Mutating a nanobody against Hamiltosporidium SLD5

The target was the DNA replication complex GINS protein SLD5 from Hamiltosporidium: MTNADILNELIIIYRNEKNIKTLLPYKTSIIETIYSLIQSQQTYLNALKKNQIIKNIIEQELDTAKYFLKEYLKIRIKKLQIYFLTSKELLSSKEIIFQEKIVNLYKEKNIYVESEYKNTEYVGFICLKDIKQIFLDKNPVEIKNDDFFVAPLEEVYEYLYNNDIMIV

The starting nanobody, numbered sequentially along its chain, was: QVQLVESGGGLVQAGGSLRLSCAASGFTISIGLPAWYRQAPGKEREWVAAIGSLFGTKKYADSVKGRFTISRDNAKNTVYLQMNSLKPEDTAVYYCYVLRDRDYWGQGTQVTVSA

This is the structural model for those sequences.
Amino acid sequence: MTNADILNELIIIYRNEKNIKTLLPYKTSIIETIYSLIQSQQTYLNALKKNQIIKNIIEQELDTAKYFLKEYLKIRIKKLQIYFLTSKELLSSKEIIFQEKIVNLYKEKNIYVESEYKNTEYVGFICLKDIKQIFLDKNPVEIKNDDFFVAPLEEVYEYLYNNDIMIV
Amino acid sequence: QVQLVESGGGLVQAGGSLRLSCAASGFTISIGLPAWYRQAPGKEREWVAAIGSLFGTKKYADSVKGRFTISRDNAKNTVYLQMNSLKPEDTAVYYCYVLRDRDYWGQGTQVTVSA
């Protein structure tokens, strides 16, 4: 897996997280790899003494990677403020700490807290891989790369989790 | 031992095209930031194009924008410069450059564009 591959994965998880109302599983492995790449490139940039044109290109690419990382995390925090009863399985360790603070605030205010959230939305998606046969509305459908479909989120959740589709 | 070897230079008529190649050995080009520079007779070496290592962001000098295309093939450890719509002003020695822990330069390849 190349750096370009992992950065493309970041863009995909950002777009999926952005375009769905509820929280998706936190992509720990991707995010940890991205932090490592950013840190390594920042160290390299800081060591450079010459070649301002080349430094500017490195800075631009690093800023782009940082932008997508920050936006992914910010969208998740915004959703967690609304859906603060989201299962801890979907959250990072820092997100769990944030969730616990919100829950404690609601308990201090004696505000009623609902037990769970259901997402019944329909989503439009582009297929990122050739997938053999899947079932949409109980109908068998052959999926090719770049195909577009609309289906209930619950019917395609497995493929979203595996980054086989991109929500549009 | 780190080496950059250019190829693909030569003589071409104005309006023609050439594709320069730069093969790297002794290090992985995907980690570095490759660029092309050129030096015309009696002039200082000038930057032509560069391609970023993370997203492949391409940047060009104004004098070649729209005519030249930089690209790379990480599997072949090679960077390319496709030069289209060549002008006599493009006549120069073209140098491959990679920025990593330090500056690495190729030996250069002559490009001559006749009127």
């Amino acid at each position: 897996m190349t750096n370009a591959d992992i950065l493309n994965e970041l863009i995909i998880i950002y777009r999926n997280e952005k375009n769905i109302k509820t929280l998706l599983p936190y992509k720990t492995s991707i995010i940890e790899t991205i932090y490592s790449l950013i840190q390594s490139q920042q160290t390299y940039l800081n060591a450079l003494k010459k070649n301002q044109i080349i430094k500017n290109i490195i800075e631009q690419e690093l800023d782009t990677a940082k932008y997508f990382l920050k936006e992914y995390l910010k969208i998740r925090i915004k959703k967690l403020q609304i859906y603060f009863l989201t299962s801890k399985e979907l959250l990072s360790s820092k997100e769990i700490i944030f969730q616990e603070k919100i829950v404690n605030l609601y308990k201090e205010k004696n505000i009623y807290v609902e037990s769970e959230y259901k997402n019944t939305e329909y989503v439009g998606f582009i297929c990122l891989k050739d997938i053999k046969q899947i079932f949409l509305d109980k109908n068998p459908v052959e999926i090719k790369n770049d195909d577009f479909f609309v289906a209930p989120l619950e019917e395609v959740y497995e493929y979203l989790y595996n980054n086989d589709i991109m929500i549009v | 031992q780190v080496q950059l070897v250019e190829s693909g230079g030569g003589l071409v008529q104005a309006g023609g095209s050439l594709r320069l190649s730069c093969a790297a050995s002794g290090f992985t080009i995907s980690i570095g930031l490759p660029a092309w520079y050129r030096q015309a007779p009696g002039k200082e070496r000038e930057w032509v194009a560069a391609i970023g290592s993370l997203f492949g962001t391409k940047k060009y000098a104004d004098s070649v924008k729209g005519r030249f295309t930089i690209s790379r093939d990480n599997a072949k450890n090679t960077v390319y410069l496709q030069m289209n719509s060549l002008k006599p002003e493009d006549t120069a020695v073209y140098y491959c450059y990679v920025l990593r822990d330090r500056d690495y330069w190729g030996q250069g390849t002559q490009v001559t564009v006749s009127a």

All structures and binding outcomes here were predicted from modeled complexes, not measured.

Round 1 tried L33V+G52R+L54N. The binder's Leu33, in CDR1, lay against the target's Ile54, Ile57 and Ile58. In CDR2, Gly52 grazed target Ile57 and Glu61, while Leu54 contacted target Leu7, Gln41 and Glu61. The variant greatly reduced predicted binding relative to the starting design, which remained the reference. No reliable pose emerged, and the mutations' effects could not be separated.

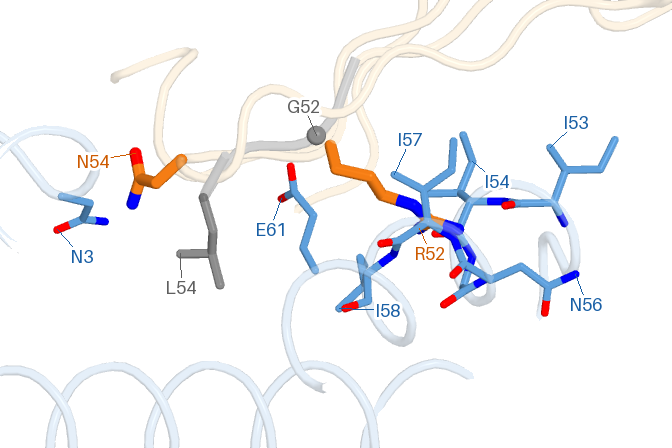
L54N and G52R laid onto the earlier pose near target Asn3, Ile57 and Glu61, with old side chains gray, new ones orange and target residues blue. Each close-up shows one of several predicted models, with close polar atoms joined by dashes; the description keeps to bonds found in a majority of the models.

Round 2 tested T57K in CDR2. The binder's Thr57 rested on target Glu61, hydrogen-bonding to it through both backbone and side chain. The modeled interface bound worse, and its pose was uncertain. Although lysine can pair with glutamate, threonine's short hydroxyl group probably fitted better.

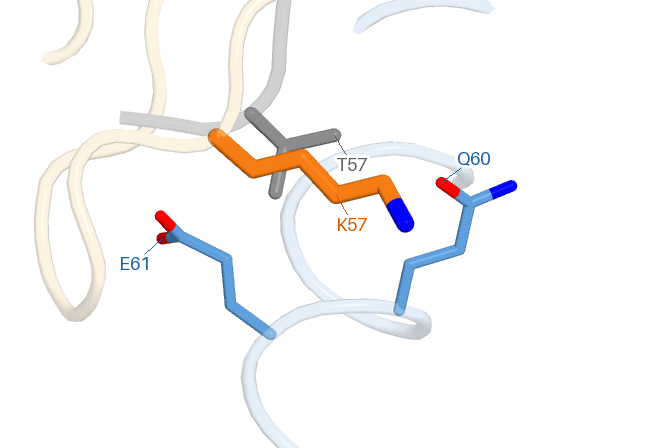
T57K beside target Gln60 and Glu61.

Round 3 made G52N alone, at the glycine skimming target Ile57 and Glu61. The target was expected to be bound far worse than by the reference. No dependable pose was found, but both substitutions tried here suggested little room for a side chain.

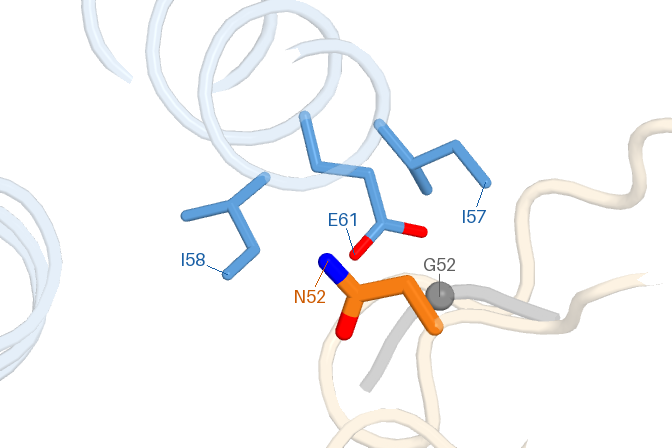
G52N laid onto the earlier pose near target Ile57, Ile58 and Glu61.

Round 4 isolated L33V, at the leucine touching target Ile54, Ile57 and Ile58. The predicted outcome was a gain of affinity, and this became the reference. Valine kept Ile54 and Ile58, perhaps fitting that hydrophobic patch with less crowding. The first round's loss therefore probably came from its CDR2 mutations.

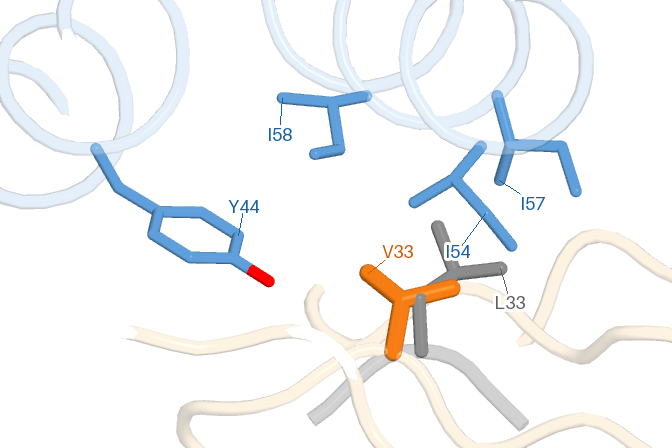
L33V among target Tyr44, Ile54, Ile57 and Ile58.

Round 5 tried L54Q. The binder's Leu54 now nestled against target Asn3, Leu7, Gln41 and Glu61, with a backbone hydrogen bond to Glu61. The mutation sharply reduced predicted binding. The complex could not be placed reliably; a polar amide presumably suited this partly hydrophobic pocket poorly.

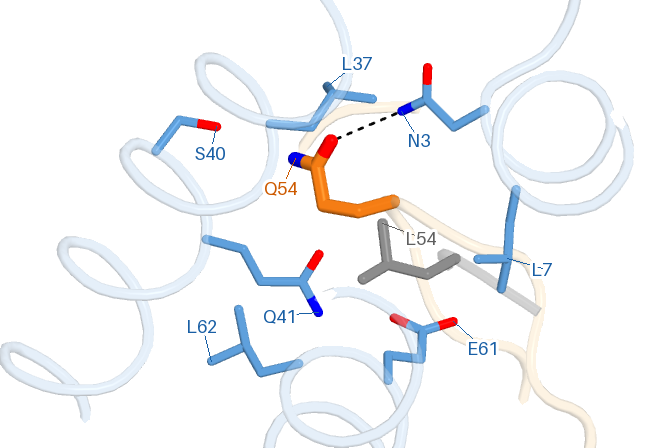
L54Q near target Leu7, Leu37, Gln41 and Glu61.

Round 6 tested F55N in CDR2. The binder's Phe55 covered target Leu7, Glu61, Thr64 and Ala65, and its backbone bonded to Glu61. The modeled interface bound much worse. Again the pose was unresolved, and the likely cost was losing the ring's broad nonpolar surface.

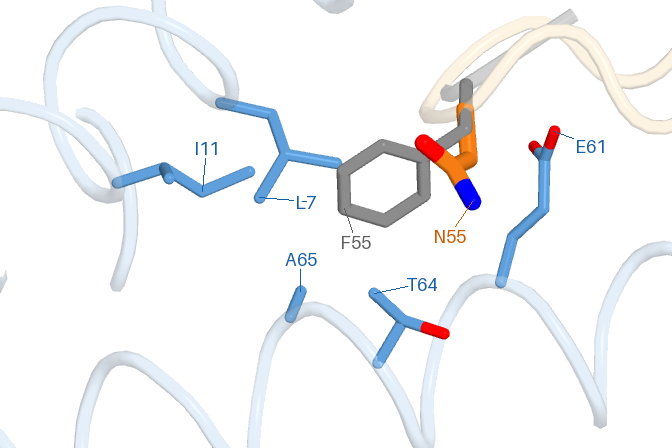
F55N near target Leu7, Glu61, Thr64 and Ala65.

Round 7 made D101R in CDR3, where the binder's Asp101 only brushed target Tyr44. The target was predicted to be bound about as well as before, so the reference stood. Arginine was equally peripheral, probably explaining why reversing the charge mattered so little.

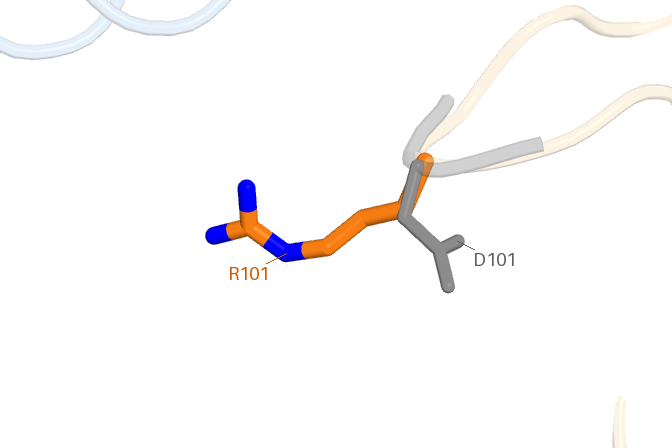
D101R, with no target residue close enough to be drawn.

Round 8 tried L99Y in CDR3. The binder's Leu99 touched target Leu48 and Ile54 and made a backbone hydrogen bond to Tyr44. Predicted affinity rose, making this the reference. Tyrosine kept that bond, lay against Ala47 and Leu48, and hydrogen-bonded to Ala47's backbone, while binder Val33 picked up target Ile57. A longer side chain with a polar tip seemed to suit this helix end.

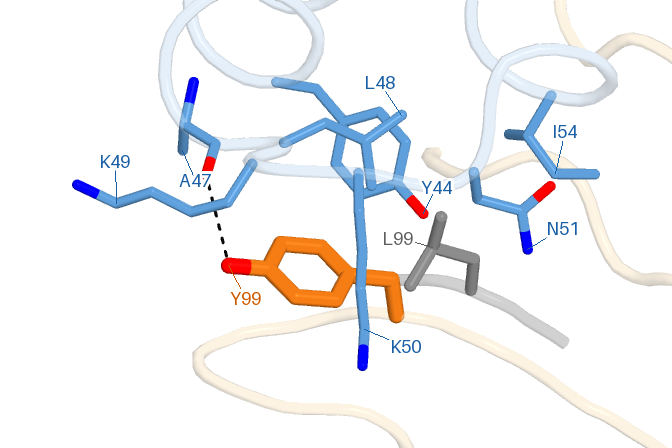
L99Y near target Tyr44, Ala47, Leu48 and Ile54.

Round 9 tested A35R in CDR1, where the binder's Ala35 scarcely reached target Ile54. The mutation reduced predicted binding. Arginine pressed on Ile54 and hydrogen-bonded to target Tyr44, but the bonds from binder Tyr37 to target Asn51 and binder Ser53 to target Asn3 disappeared. Its bulk may have displaced neighboring contacts.

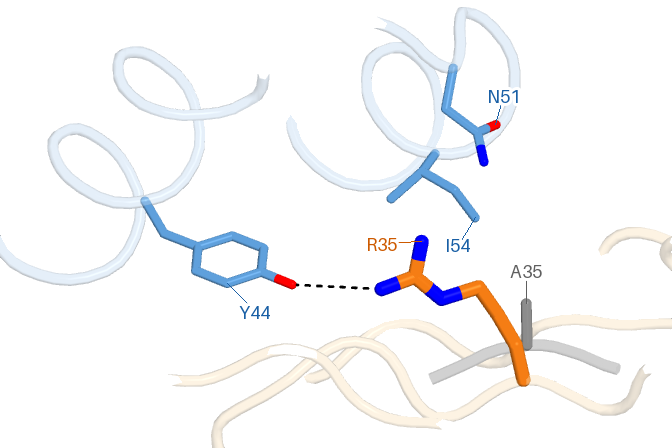
A35R near target Tyr44, Asn51 and Ile54.

Round 10 made G32Y in CDR1. The binder's Gly32 had only glancing contact with target Gln41 and Tyr44. The modeled interface bound better and became the reference. The new ring settled against Tyr44, and this aromatic contact apparently outweighed binder Tyr99's loss of target Ala47.

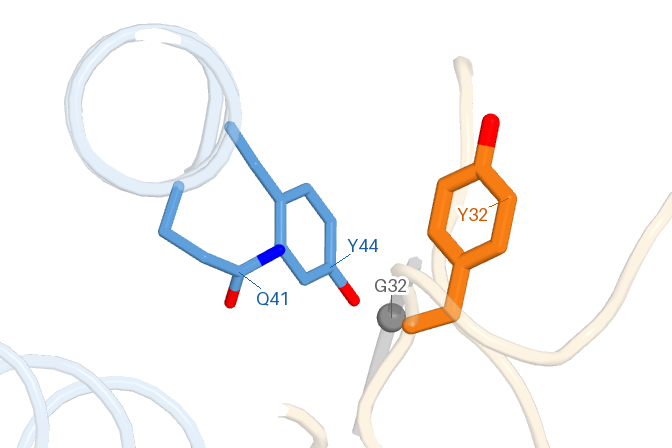
G32Y beside target Gln41 and Tyr44.

Round 11 tried S53L in CDR2. The binder's Ser53 hydrogen-bonded to target Gln41 and, through its backbone, to Asn3 and Glu61. The target was expected to be bound worse than by the reference. Leucine leaned on Gln41 but kept only the bond to Glu61, and binder Leu54 lost its backbone bond to target Ala4. The hydroxyl probably helped position this loop.

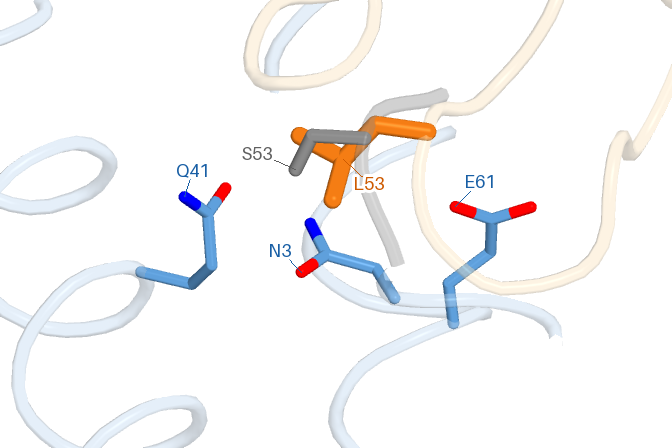
S53L near target Asn3, Gln41 and Glu61.

Round 12 combined S53L+L54I+F55I. Besides Ser53's hydrogen bonds, this involved binder Leu54, touching target Ala4, Leu7, Gln41, Glu61 and Leu62, and binder Phe55, spanning target Leu7, Glu61, Thr64 and Ala65. The prediction was a large loss of affinity. Position 54 reached Leu37 but gave up Ala4, Gln41 and Leu62, and position 55 lost Ala65. The drop exceeded that for S53L alone, suggesting that shape mattered as well as hydrophobicity.

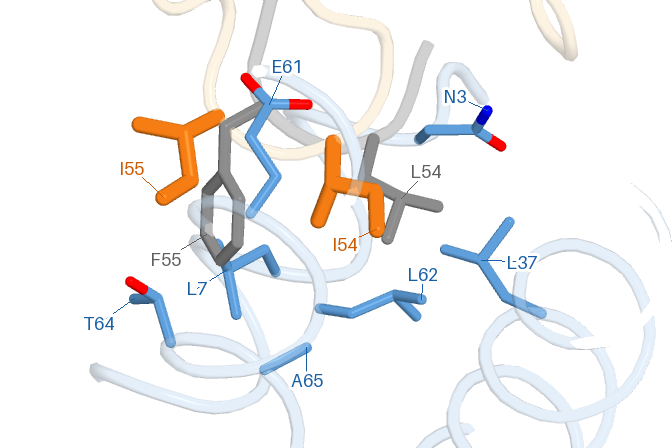
L54I and F55I near target Leu7, Leu37, Leu62 and Ala65.

Round 13 tested S53T, at the serine bonded to target Asn3, Gln41 and Glu61. It did essentially nothing to predicted binding and was not carried forward. Threonine preserved those bonds and added packing against Gln41, consistent with a preference for a small hydroxyl side chain.

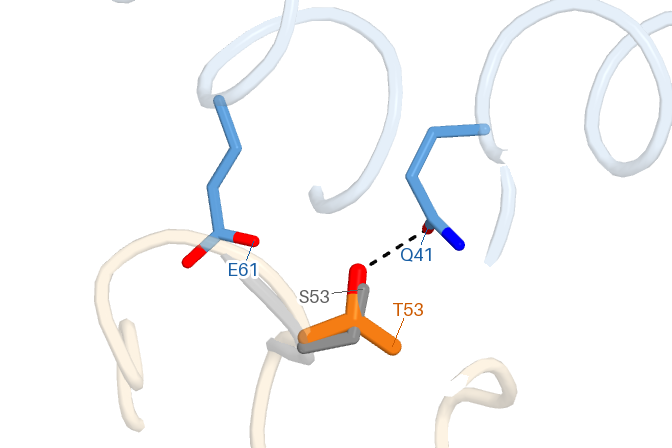
S53T beside target Gln41 and Glu61.

Round 14 combined S30G+I31N+Y99E. In CDR1, the binder's Ser30 grazed target Asn3 and Ile31's backbone bonded to target Gln41; binder Tyr99 touched target Leu48 and bonded through its backbone to Tyr44. The modeled interface bound better, giving a new reference. Gly30 stayed peripheral, Asn31 added a hydrogen bond to Asn3, and Glu99 kept Leu48 while trading the Tyr44 bond for one to target Lys49's backbone. Binder Asp103 formed a salt bridge with target Lys50, though binder Tyr97 lost its bond to target Asn51. Acidic residues plausibly suited this lysine-bearing loop, but no single mutation could be credited.

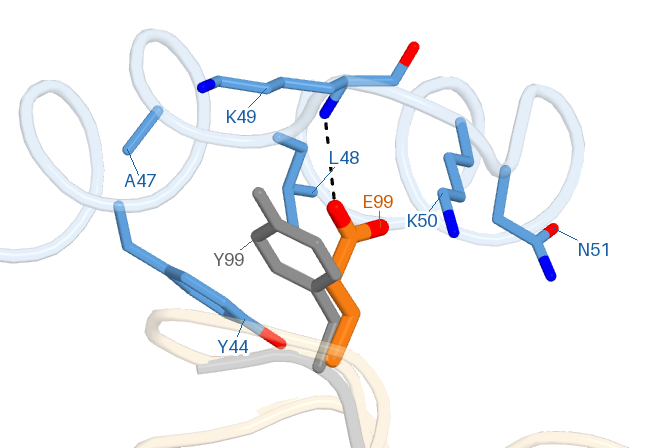
Y99E near target Tyr44, Leu48, Lys49 and Lys50.

Round 15 tried A35I+A50M+F55T. The binder's Ala35 and CDR2 Ala50 lightly touched target Ile54, with Ala50 also near Ile57, while Phe55 covered target Leu7, Glu61, Thr64 and Ala65. The target was predicted to be bound far worse. Ile35 and Met50 gained packing against the target's isoleucines, but Thr55 abandoned Leu7 and Ala65 while adding a bond to Glu61. Losing the ring probably contributed, as with F55N, though crowding was also possible.

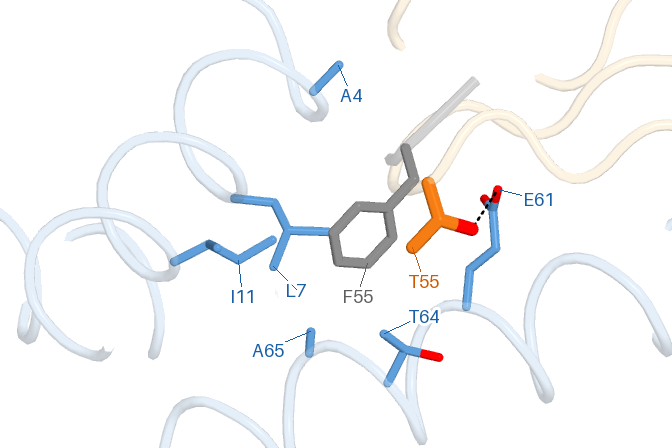
F55T near target Leu7, Glu61, Thr64 and Ala65.

Round 16 tested L54R+Y97W+E99Y. The binder's Leu54 sat among target Leu7, Leu37, Gln41, Glu61 and Leu62; Tyr97, in CDR3, just reached target Asn51; and Glu99 engaged target Leu48 and Lys49. Predicted affinity fell steeply. Trp97 and Tyr99 both lay against Asn51, while Arg54 bonded to target Ser40 but left Leu7, Glu61 and Leu62, and binder Phe55 shifted toward Leu37 and Gln41. A charge in the leucine's pocket was the likeliest cause, though it was not tested alone.

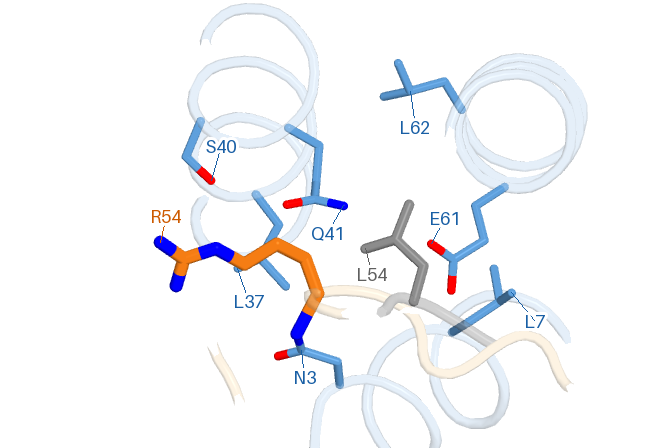
L54R near target Leu7, Leu37, Ser40 and Glu61.

The best design came from round 14 and carried S30G+I31N+G32Y+L33V+L99E. It had a confidently modeled interface and far better predicted binding than the start: QVQLVESGGGLVQAGGSLRLSCAASGFTIGNYVPAWYRQAPGKEREWVAAIGSLFGTKKYADSVKGRFTISRDNAKNTVYLQMNSLKPEDTAVYYCYVERDRDYWGQGTQVTVSA

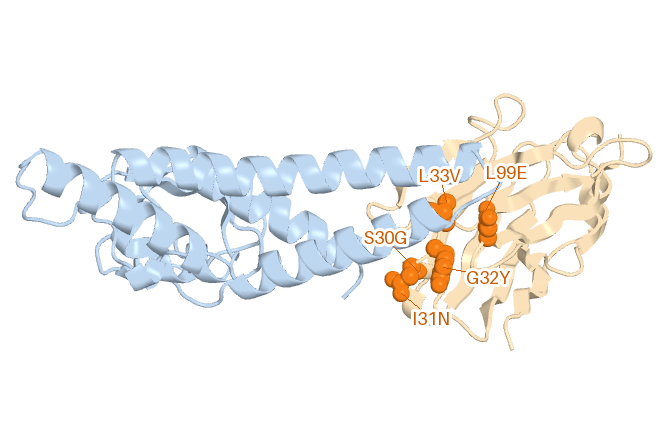
The final complex, with the target pale blue, the binder pale orange and side chains differing from the start as orange spheres.

The predictions favored keeping the binder's CDR2 wrapped around target Glu61: glycine at 52, serine or threonine at 53, leucine at 54 and phenylalanine at 55 against target Leu7 and its neighbors, and threonine at 57. In CDR1, they favored an aromatic at 32 against target Tyr44 and a compact hydrophobe at 33 on the isoleucine patch. Asparagine at 31 and glutamate at 99 were supported only jointly with Gly30, although tyrosine at 99 also beat leucine. Binder Tyr37, Trp47, Lys59 and Asp103 contributed contacts but went untested. The changes to avoid, by these predictions, were bulk at 35 or 52, leucine at 53, lysine at 57, and polar or beta-branched replacements at 54 and 55.